Designing a minibinder for an FHA domain-containing protein

The target is an FHA domain-containing protein from Triticum urartu.

Target sequence: MSGMNAGMGSARGDQLDAGFAKLQGEDFQYIMQSYEIIVGRNSKKGNVDLDLSAVGGDRDVSRRHARIFYDFQHRSFALEVLGQHGCYVQRVLHRPGDDPVKLKSQDLIQIGQTQFYFLLPARPIFASFAGEETP

Starting binder sequence: MKVKLSSGKELEVEELKNKKGKKGKLYSVEVDSEEDLGNLIVELDNGEEVLVLDLDEDIKATVFELKDPKTKKTKYSVVFYLKN

Predicted structure:
Amino acid sequence: MSGMNAGMGSARGDQLDAGFAKLQGEDFQYIMQSYEIIVGRNSKKGNVDLDLSAVGGDRDVSRRHARIFYDFQHRSFALEVLGQHGCYVQRVLHRPGDDPVKLKSQDLIQIGQTQFYFLLPARPIFASFAGEETP
Amino acid sequence: MKVKLSSGKELEVEELKNKKGKKGKLYSVEVDSEEDLGNLIVELDNGEEVLVLDLDEDIKATVFELKDPKTKKTKYSVVFYLKN
Repeated sequence: MSGMNAGMGSARGDQLDAGFAKLQGEDFQYIMQSYEIIVGRNSKKGNVDLDLSAVGGDRDVSRRHARIFYDFQHRSFALEVLGQHGCYVQRVLHRPGDDPVKLKSQDLIQIGQTQFYFLLPARPIFASFAGEETP
Repeated sequence: MKVKLSSGKELEVEELKNKKGKKGKLYSVEVDSEEDLGNLIVELDNGEEVLVLDLDEDIKATVFELKDPKTKKTKYSVVFYLKN
């Protein structure tokens, strides 16, 4: 096993129904209801979790272009670049072979001509109720 | 079903694609403030009204925020799952 345990550690199936991460583009929303998704382009060889072919040109988006996943070792979401044309994260280009890029809420991701924000559940509701200060 | 604030203001609700095999439905609604989050009400098909952020067996919700870089205002996307 590649160092993964069960799900999101203590995550339960019903909590996963509303998702624990969201990808927000100009014309789409995608809710991550799994700890790993593949972003790319659907083809005759198979489908990916998030298909970007509807919004941009195919030549810049590989069939399997990026893997967005929860990294249990580092306890954070990360993006692994798979597609040869790379991914921008916060306007910095990353290429296949680079270490996975740690993702923070509101990071701007660009693949081909498609841009979207990576969003995590907001802490303000829990922080306000629990008395924690936000940065 | 309908979603509104406690003030009675009805909000637009978007149905989102759900993972295969799930029987319930996944929805998204936007609000403009943290105060509105606590006042967000869903009216179920049986007429019952429930606060979206209350946790129970039949309603699960996750809140996401996105700060608009132009206006610097934060919008809140509330994603929730309802069983049929």

All structures and binding effects here are computed estimates that only experiments could confirm.

Is predicted binding better after the binder edit Lys60Ser, or not? Better, yes. Lys60, on a binder strand, only grazes the target's Ala18. Serine rests against the target's Asp14 and hydrogen bonds to its backbone, so a short polar side chain seems to suit this spot. The binder's Leu53 also gains contact with the target's Phe129. This variant becomes the current lead.

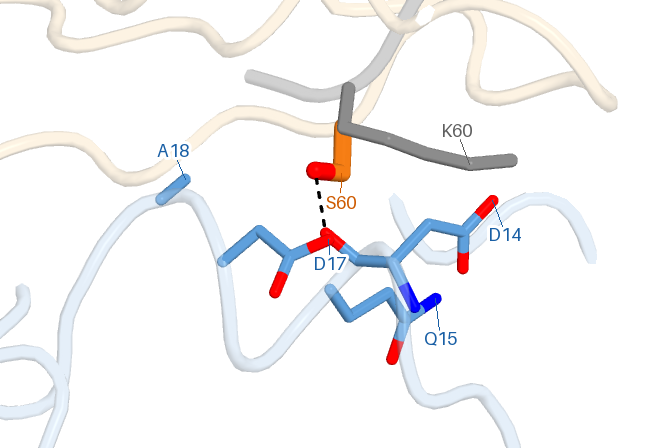
Lys60Ser near the target's Asp14, Gln15, Asp17 and Ala18, with the old side chain gray, the new one orange and target residues blue. Here and below, any dashes link polar atoms that lie close in one sampled model; only those that persist from model to model count as bonds in the text.

How is the Lys19Ala variant predicted to fare against the current lead? About equally, so the lead stays. Alanine at this loop position loses the hydrogen bond to the target's Ser34 but still touches Gln33 and bonds to it through the backbone. The lysine's charged tip appears dispensable.

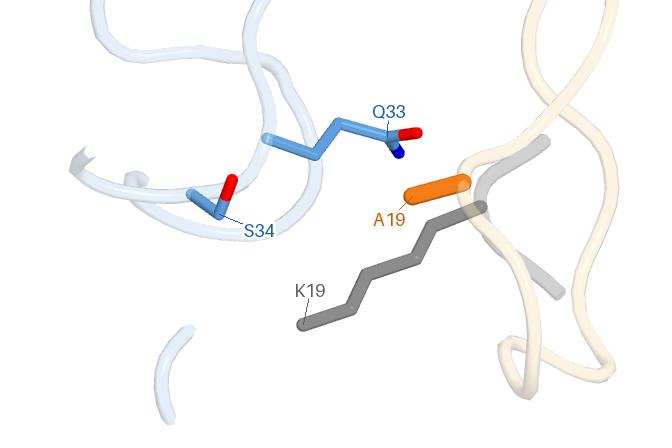
Lys19Ala beside the target's Gln33 and Ser34.

Is Leu55Tyr deleterious to predicted binding? No, it is neutral, and it is not kept. Leu55, in a binder loop, lies against the target's Phe129, whereas tyrosine finds no lasting partner. The binder's Leu53 leaves Phe129 too, which suggests that this hydrophobic contact contributes little.

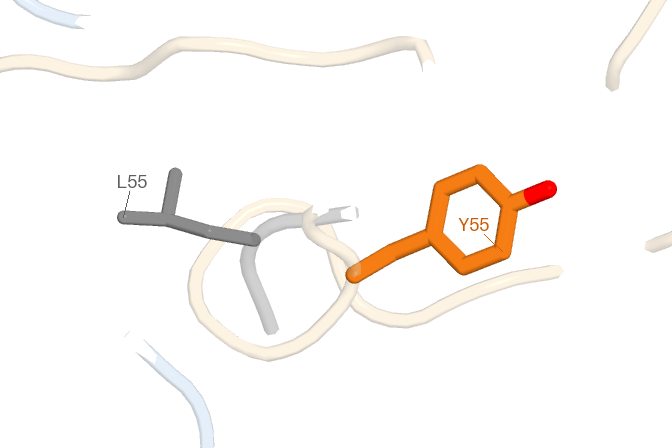
Leu55Tyr, with the old binder laid onto the new pose and no target residue near enough to draw.

Would Asn18Ser be expected to raise or lower binding? Neither, most likely, and the lead is unchanged. The loop residue Asn18 hydrogen bonds to the target's Gln33, which the shorter serine only brushes. The binder's neighboring Lys19 gains contact with the target's Ser34 and may compensate.

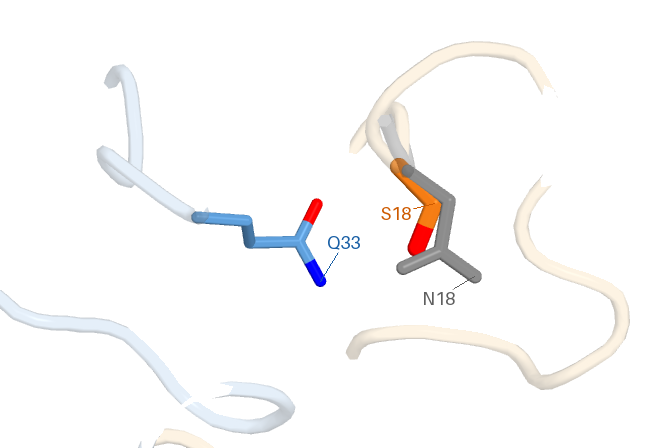
Asn18Ser beside the target's Gln33.

Does Lys72Gly improve predicted binding? No, binding is about unchanged, and the edit is set aside. Neither lysine nor glycine at this strand position keeps in touch with the target, so there is probably little to gain or lose.

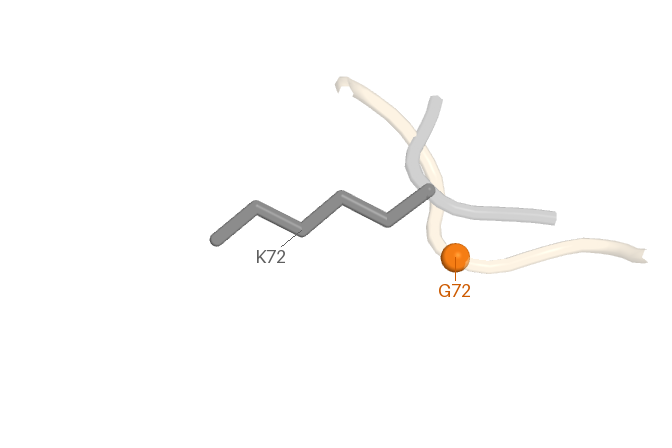
Lys72Gly, with no target residue within drawing range.

How does the Val63Ala variant compare with the current lead? It is predicted to fare worse and is dropped. This strand position keeps its backbone-to-backbone hydrogen bond with the target's Ala122, but alanine touches Phe126 where valine touched Ile125. Further along, the binder's Glu65 and Leu66 lose contact with the target's Ala122 and Gln106, respectively. The smaller side chain may seat the strand less firmly.

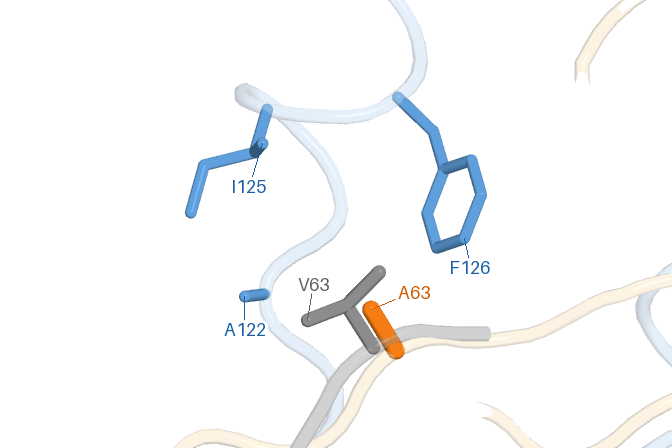
Val63Ala with the target's Ala122, Ile125 and Phe126.

Is Phe64Trp expected to harm binding? Yes, it is deleterious, so the lead stands. Phe64, on the same strand, nestles among the target's Ala21, Lys22, Leu119, Leu120 and Pro121. Tryptophan keeps these partners and adds Gly19, but the binder's Ser60 loses its hold on the target's Asp14. The larger ring may fit only by shifting the binder.

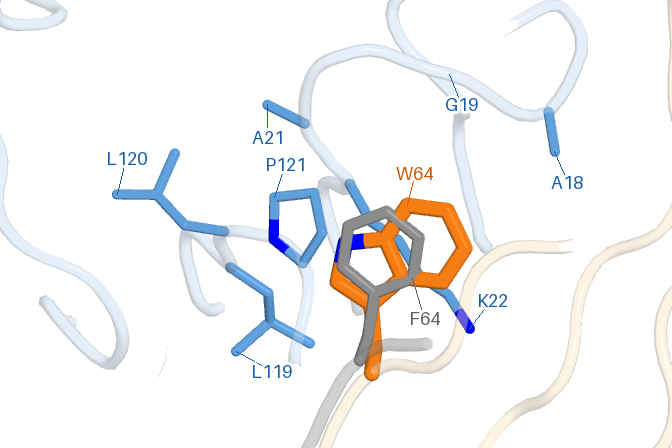
Phe64Trp among the target's Ala18, Gly19, Ala21, Lys22, Leu119, Leu120 and Pro121.

Relative to the current lead, would Val63Trp be expected to raise or lower binding? Raise it, most likely. Tryptophan retains the backbone bond to the target's Ala122 and trades valine's contact with Ile125 for Ala122 and Arg123. The backbones of the binder's Leu53 and Ala61 now hydrogen bond to that arginine. The broad ring plausibly holds it in place for them. This variant, Lys60Ser/Val63Trp, becomes the current lead.

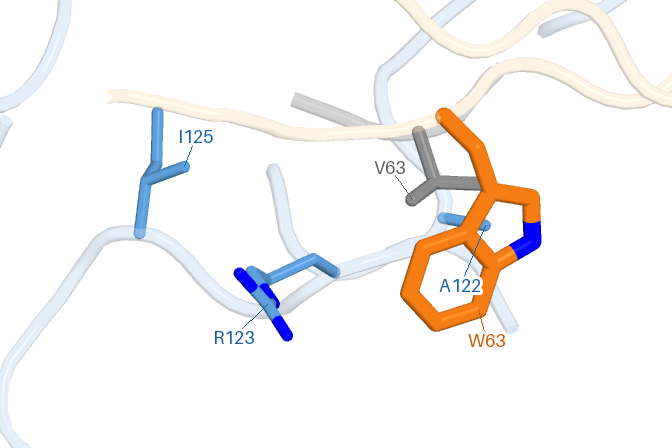
Val63Trp with the target's Ala122, Arg123 and Ile125.

Is predicted binding better after Ser28Glu, or not? It is worse, and the edit is left behind. Ser28, on a strand, hydrogen bonds to the target's Gln29. Glutamate preserves that bond, leans against Gln29 and adds a salt bridge to the target's Lys22. These contacts do not explain the decline, though removing water from a charged group can cost more than a salt bridge returns.

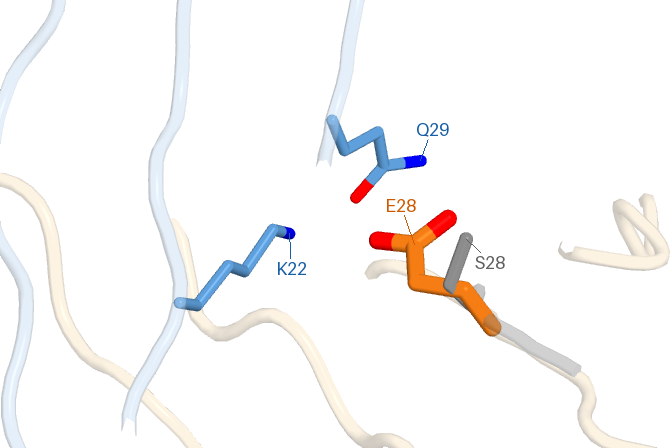
Ser28Glu near the target's Lys22 and Gln29.

How is the Val52Leu variant predicted to fare? Worse than the current lead, which stays. Neither side chain has a stable target contact, but the binder's Leu53 and Ala61 lose their bonds to the target's Arg123. Leucine may disturb the binder loop that carries positions 52 and 53.

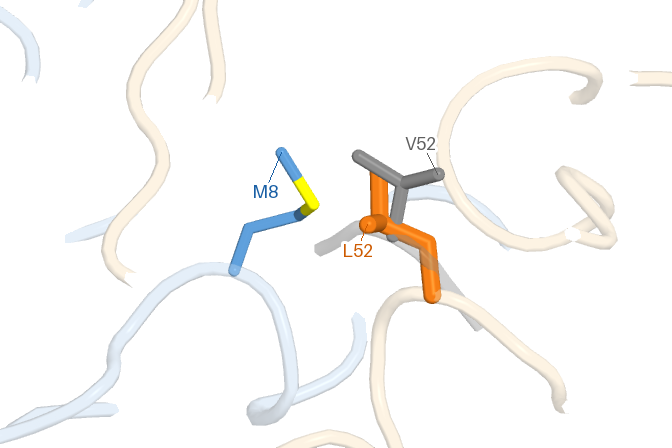
Val52Leu near the target's Met8, with the old binder laid onto the new pose.

Is Lys19Asp deleterious to predicted binding? No, it is neutral, and lysine is retained. Like alanine, aspartate keeps the contact and backbone bond with the target's Gln33 and gives up Ser34, so charge seems unimportant here. The binder's backbone bonds to the target's Arg123 also vanish, a caution that losing them does not always bring a penalty.

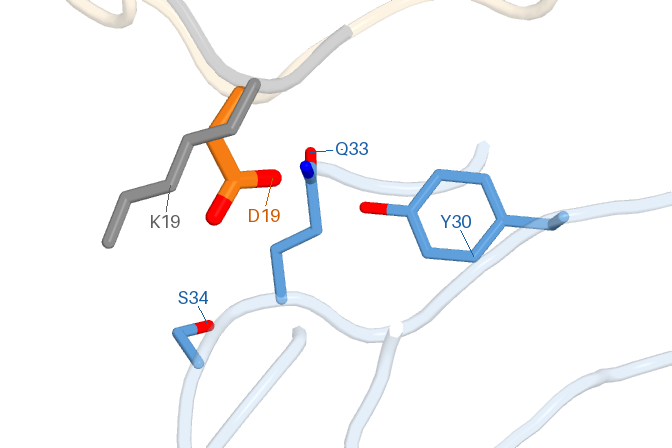
Lys19Asp near the target's Tyr30, Gln33 and Ser34.

Would Phe64Lys be expected to raise or lower binding? Lower it sharply, and the lead is unchanged. The variant has no reliable modelled pose, so its contacts cannot be read. A flexible, charged chain is probably a poor replacement for a ring sitting against the target's Leu119, Leu120 and Pro121.

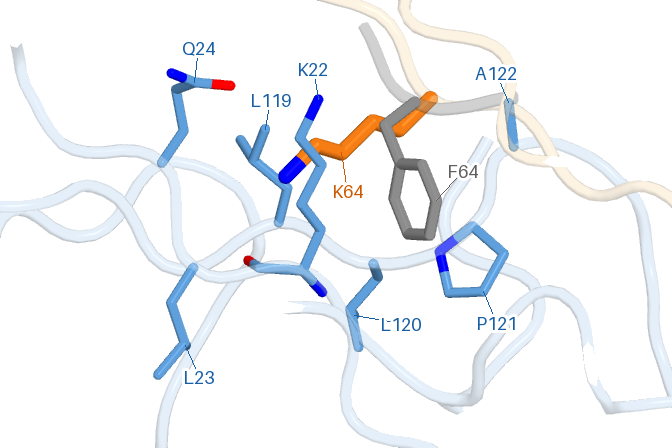
Phe64Lys laid onto the earlier design's pose, with the target's Lys22, Leu23, Gln24 and Leu119 through Ala122.

Is binding predicted to be better after Lys67Glu? No, it is worse, so lysine stays. Either residue bonds to the target's Gln106 through the strand's backbone. The binder's Glu65 gains a backbone bond to Gln106, while its Leu53 loses the one to the target's Arg123. The charge reversal may be unfavorable, but the contacts give no clear reason.

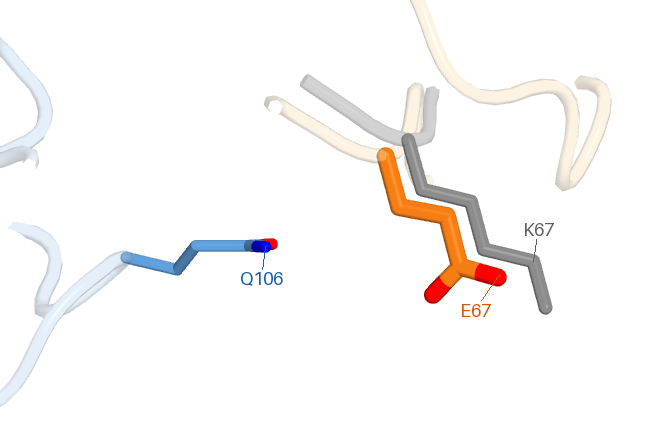
Lys67Glu beside the target's Gln106.

How does the Leu66Phe variant fare against the current lead? It is predicted to fare worse and is not adopted. Both side chains reach from the strand to the target's Gln106, Tyr117 and Leu119. With phenylalanine, the binder's Glu65 leaves the target's Ala122, and its Leu53 and Ala61 let go of Arg123. The rigid ring may nudge the strand out of position.

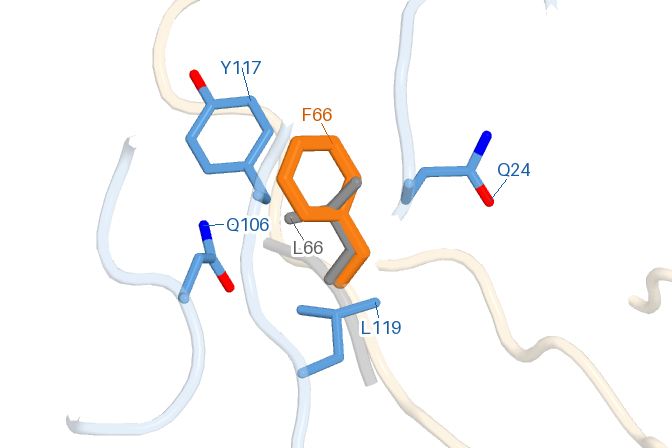
Leu66Phe among the target's Gln24, Gln106, Tyr117 and Leu119.

Is Phe64Pro deleterious to predicted binding? Yes, severely, and the lead stands. No trustworthy complex emerges. Proline removes the aromatic ring that spanned the target's site, and its constrained backbone, lacking an amide hydrogen, may also distort the binder strand.

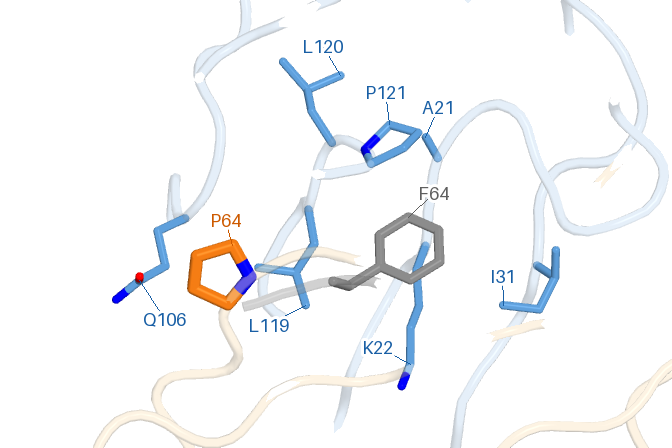
Phe64Pro laid onto the earlier design's pose, with the target's Ala21, Lys22, Ile31, Gln106 and Leu119 through Pro121.

Would Leu16Arg be expected to raise or lower binding? Lower it, most likely, so it is dropped. The loop residue Leu16 covers the target's Gln29 and Ile31, while arginine reaches only Gln29. The binder's Glu14 and Ser28 also lose their hydrogen bonds to Gln29. Hydrophobic contact with Ile31 probably steadies this polar cluster.

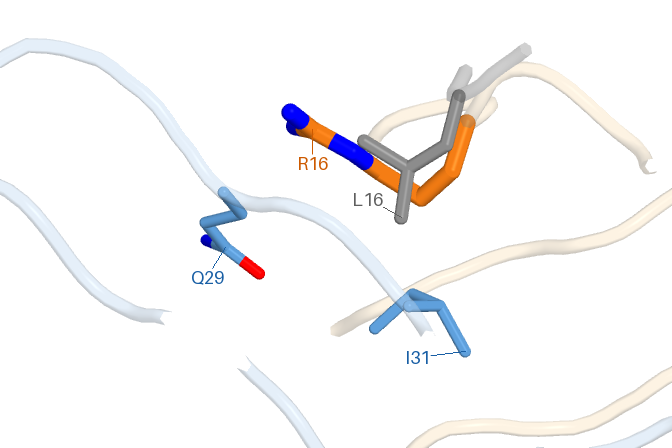
Leu16Arg with the target's Gln29 and Ile31.

Is predicted binding better after Phe64Leu, or not? It is far worse, and phenylalanine stays. The binder cannot be placed on the target with any certainty. Leucine is hydrophobic too, so this site seems to need the size and flat shape of phenylalanine as well.

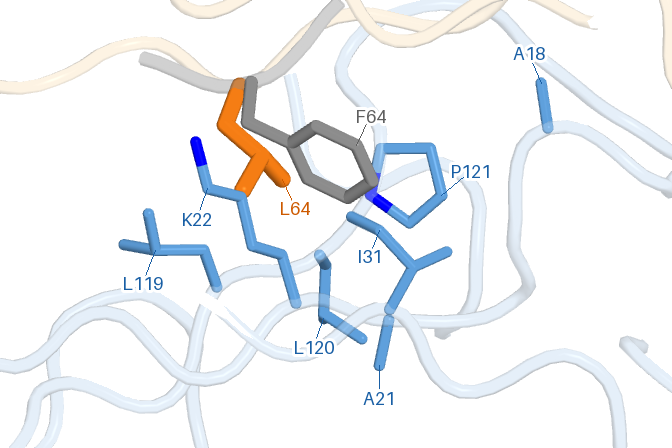
Phe64Leu laid onto the earlier design's pose, with the target's Ala18, Ala21, Lys22, Ile31 and Leu119 through Pro121.

The best design overall is Lys60Ser/Val63Trp, predicted to bind far better than the starting binder, with a confidently modelled interface.

Final binder sequence: MKVKLSSGKELEVEELKNKKGKKGKLYSVEVDSEEDLGNLIVELDNGEEVLVLDLDEDISATWFELKDPKTKKTKYSVVFYLKN

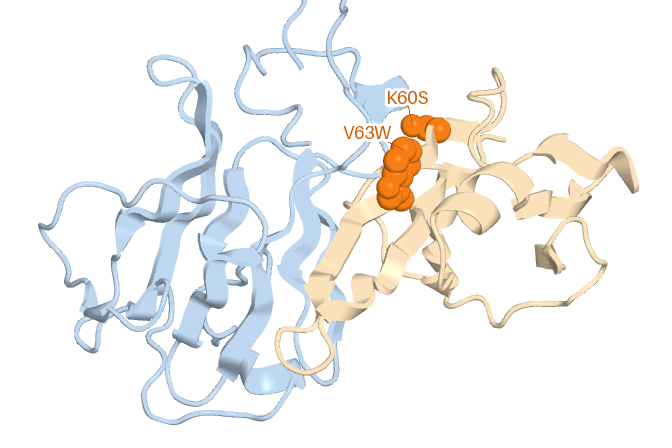
The final complex, with the target pale blue, the binder pale orange and the side chains that differ from the start as orange spheres.

For this target, the predictions favor an interface built on the binder strand from positions 60 to 67. Phe64 is its anchor, set among the target's Ala21, Lys22 and Leu119 through Pro121. Tryptophan does worse there, and leucine, lysine and proline far worse. Binder position 63 favors a large aromatic ring against the target's Ala122 and Arg123, and position 66 prefers leucine to phenylalanine against Gln106, Tyr117 and Leu119. Position 60 favors a small hydrogen-bonding residue, which in the final model bonds to the backbone of the target's Gln15.

Beyond that strand, the predictions favor a hydrophobic residue at binder position 16, over the target's Ile31, and tolerate the edits tried at binder positions 18, 19, 55 and 72. They argue against alanine at 63, leucine at 52, arginine at 16 and glutamate at 28 or 67, even where the new side chain adds a salt bridge.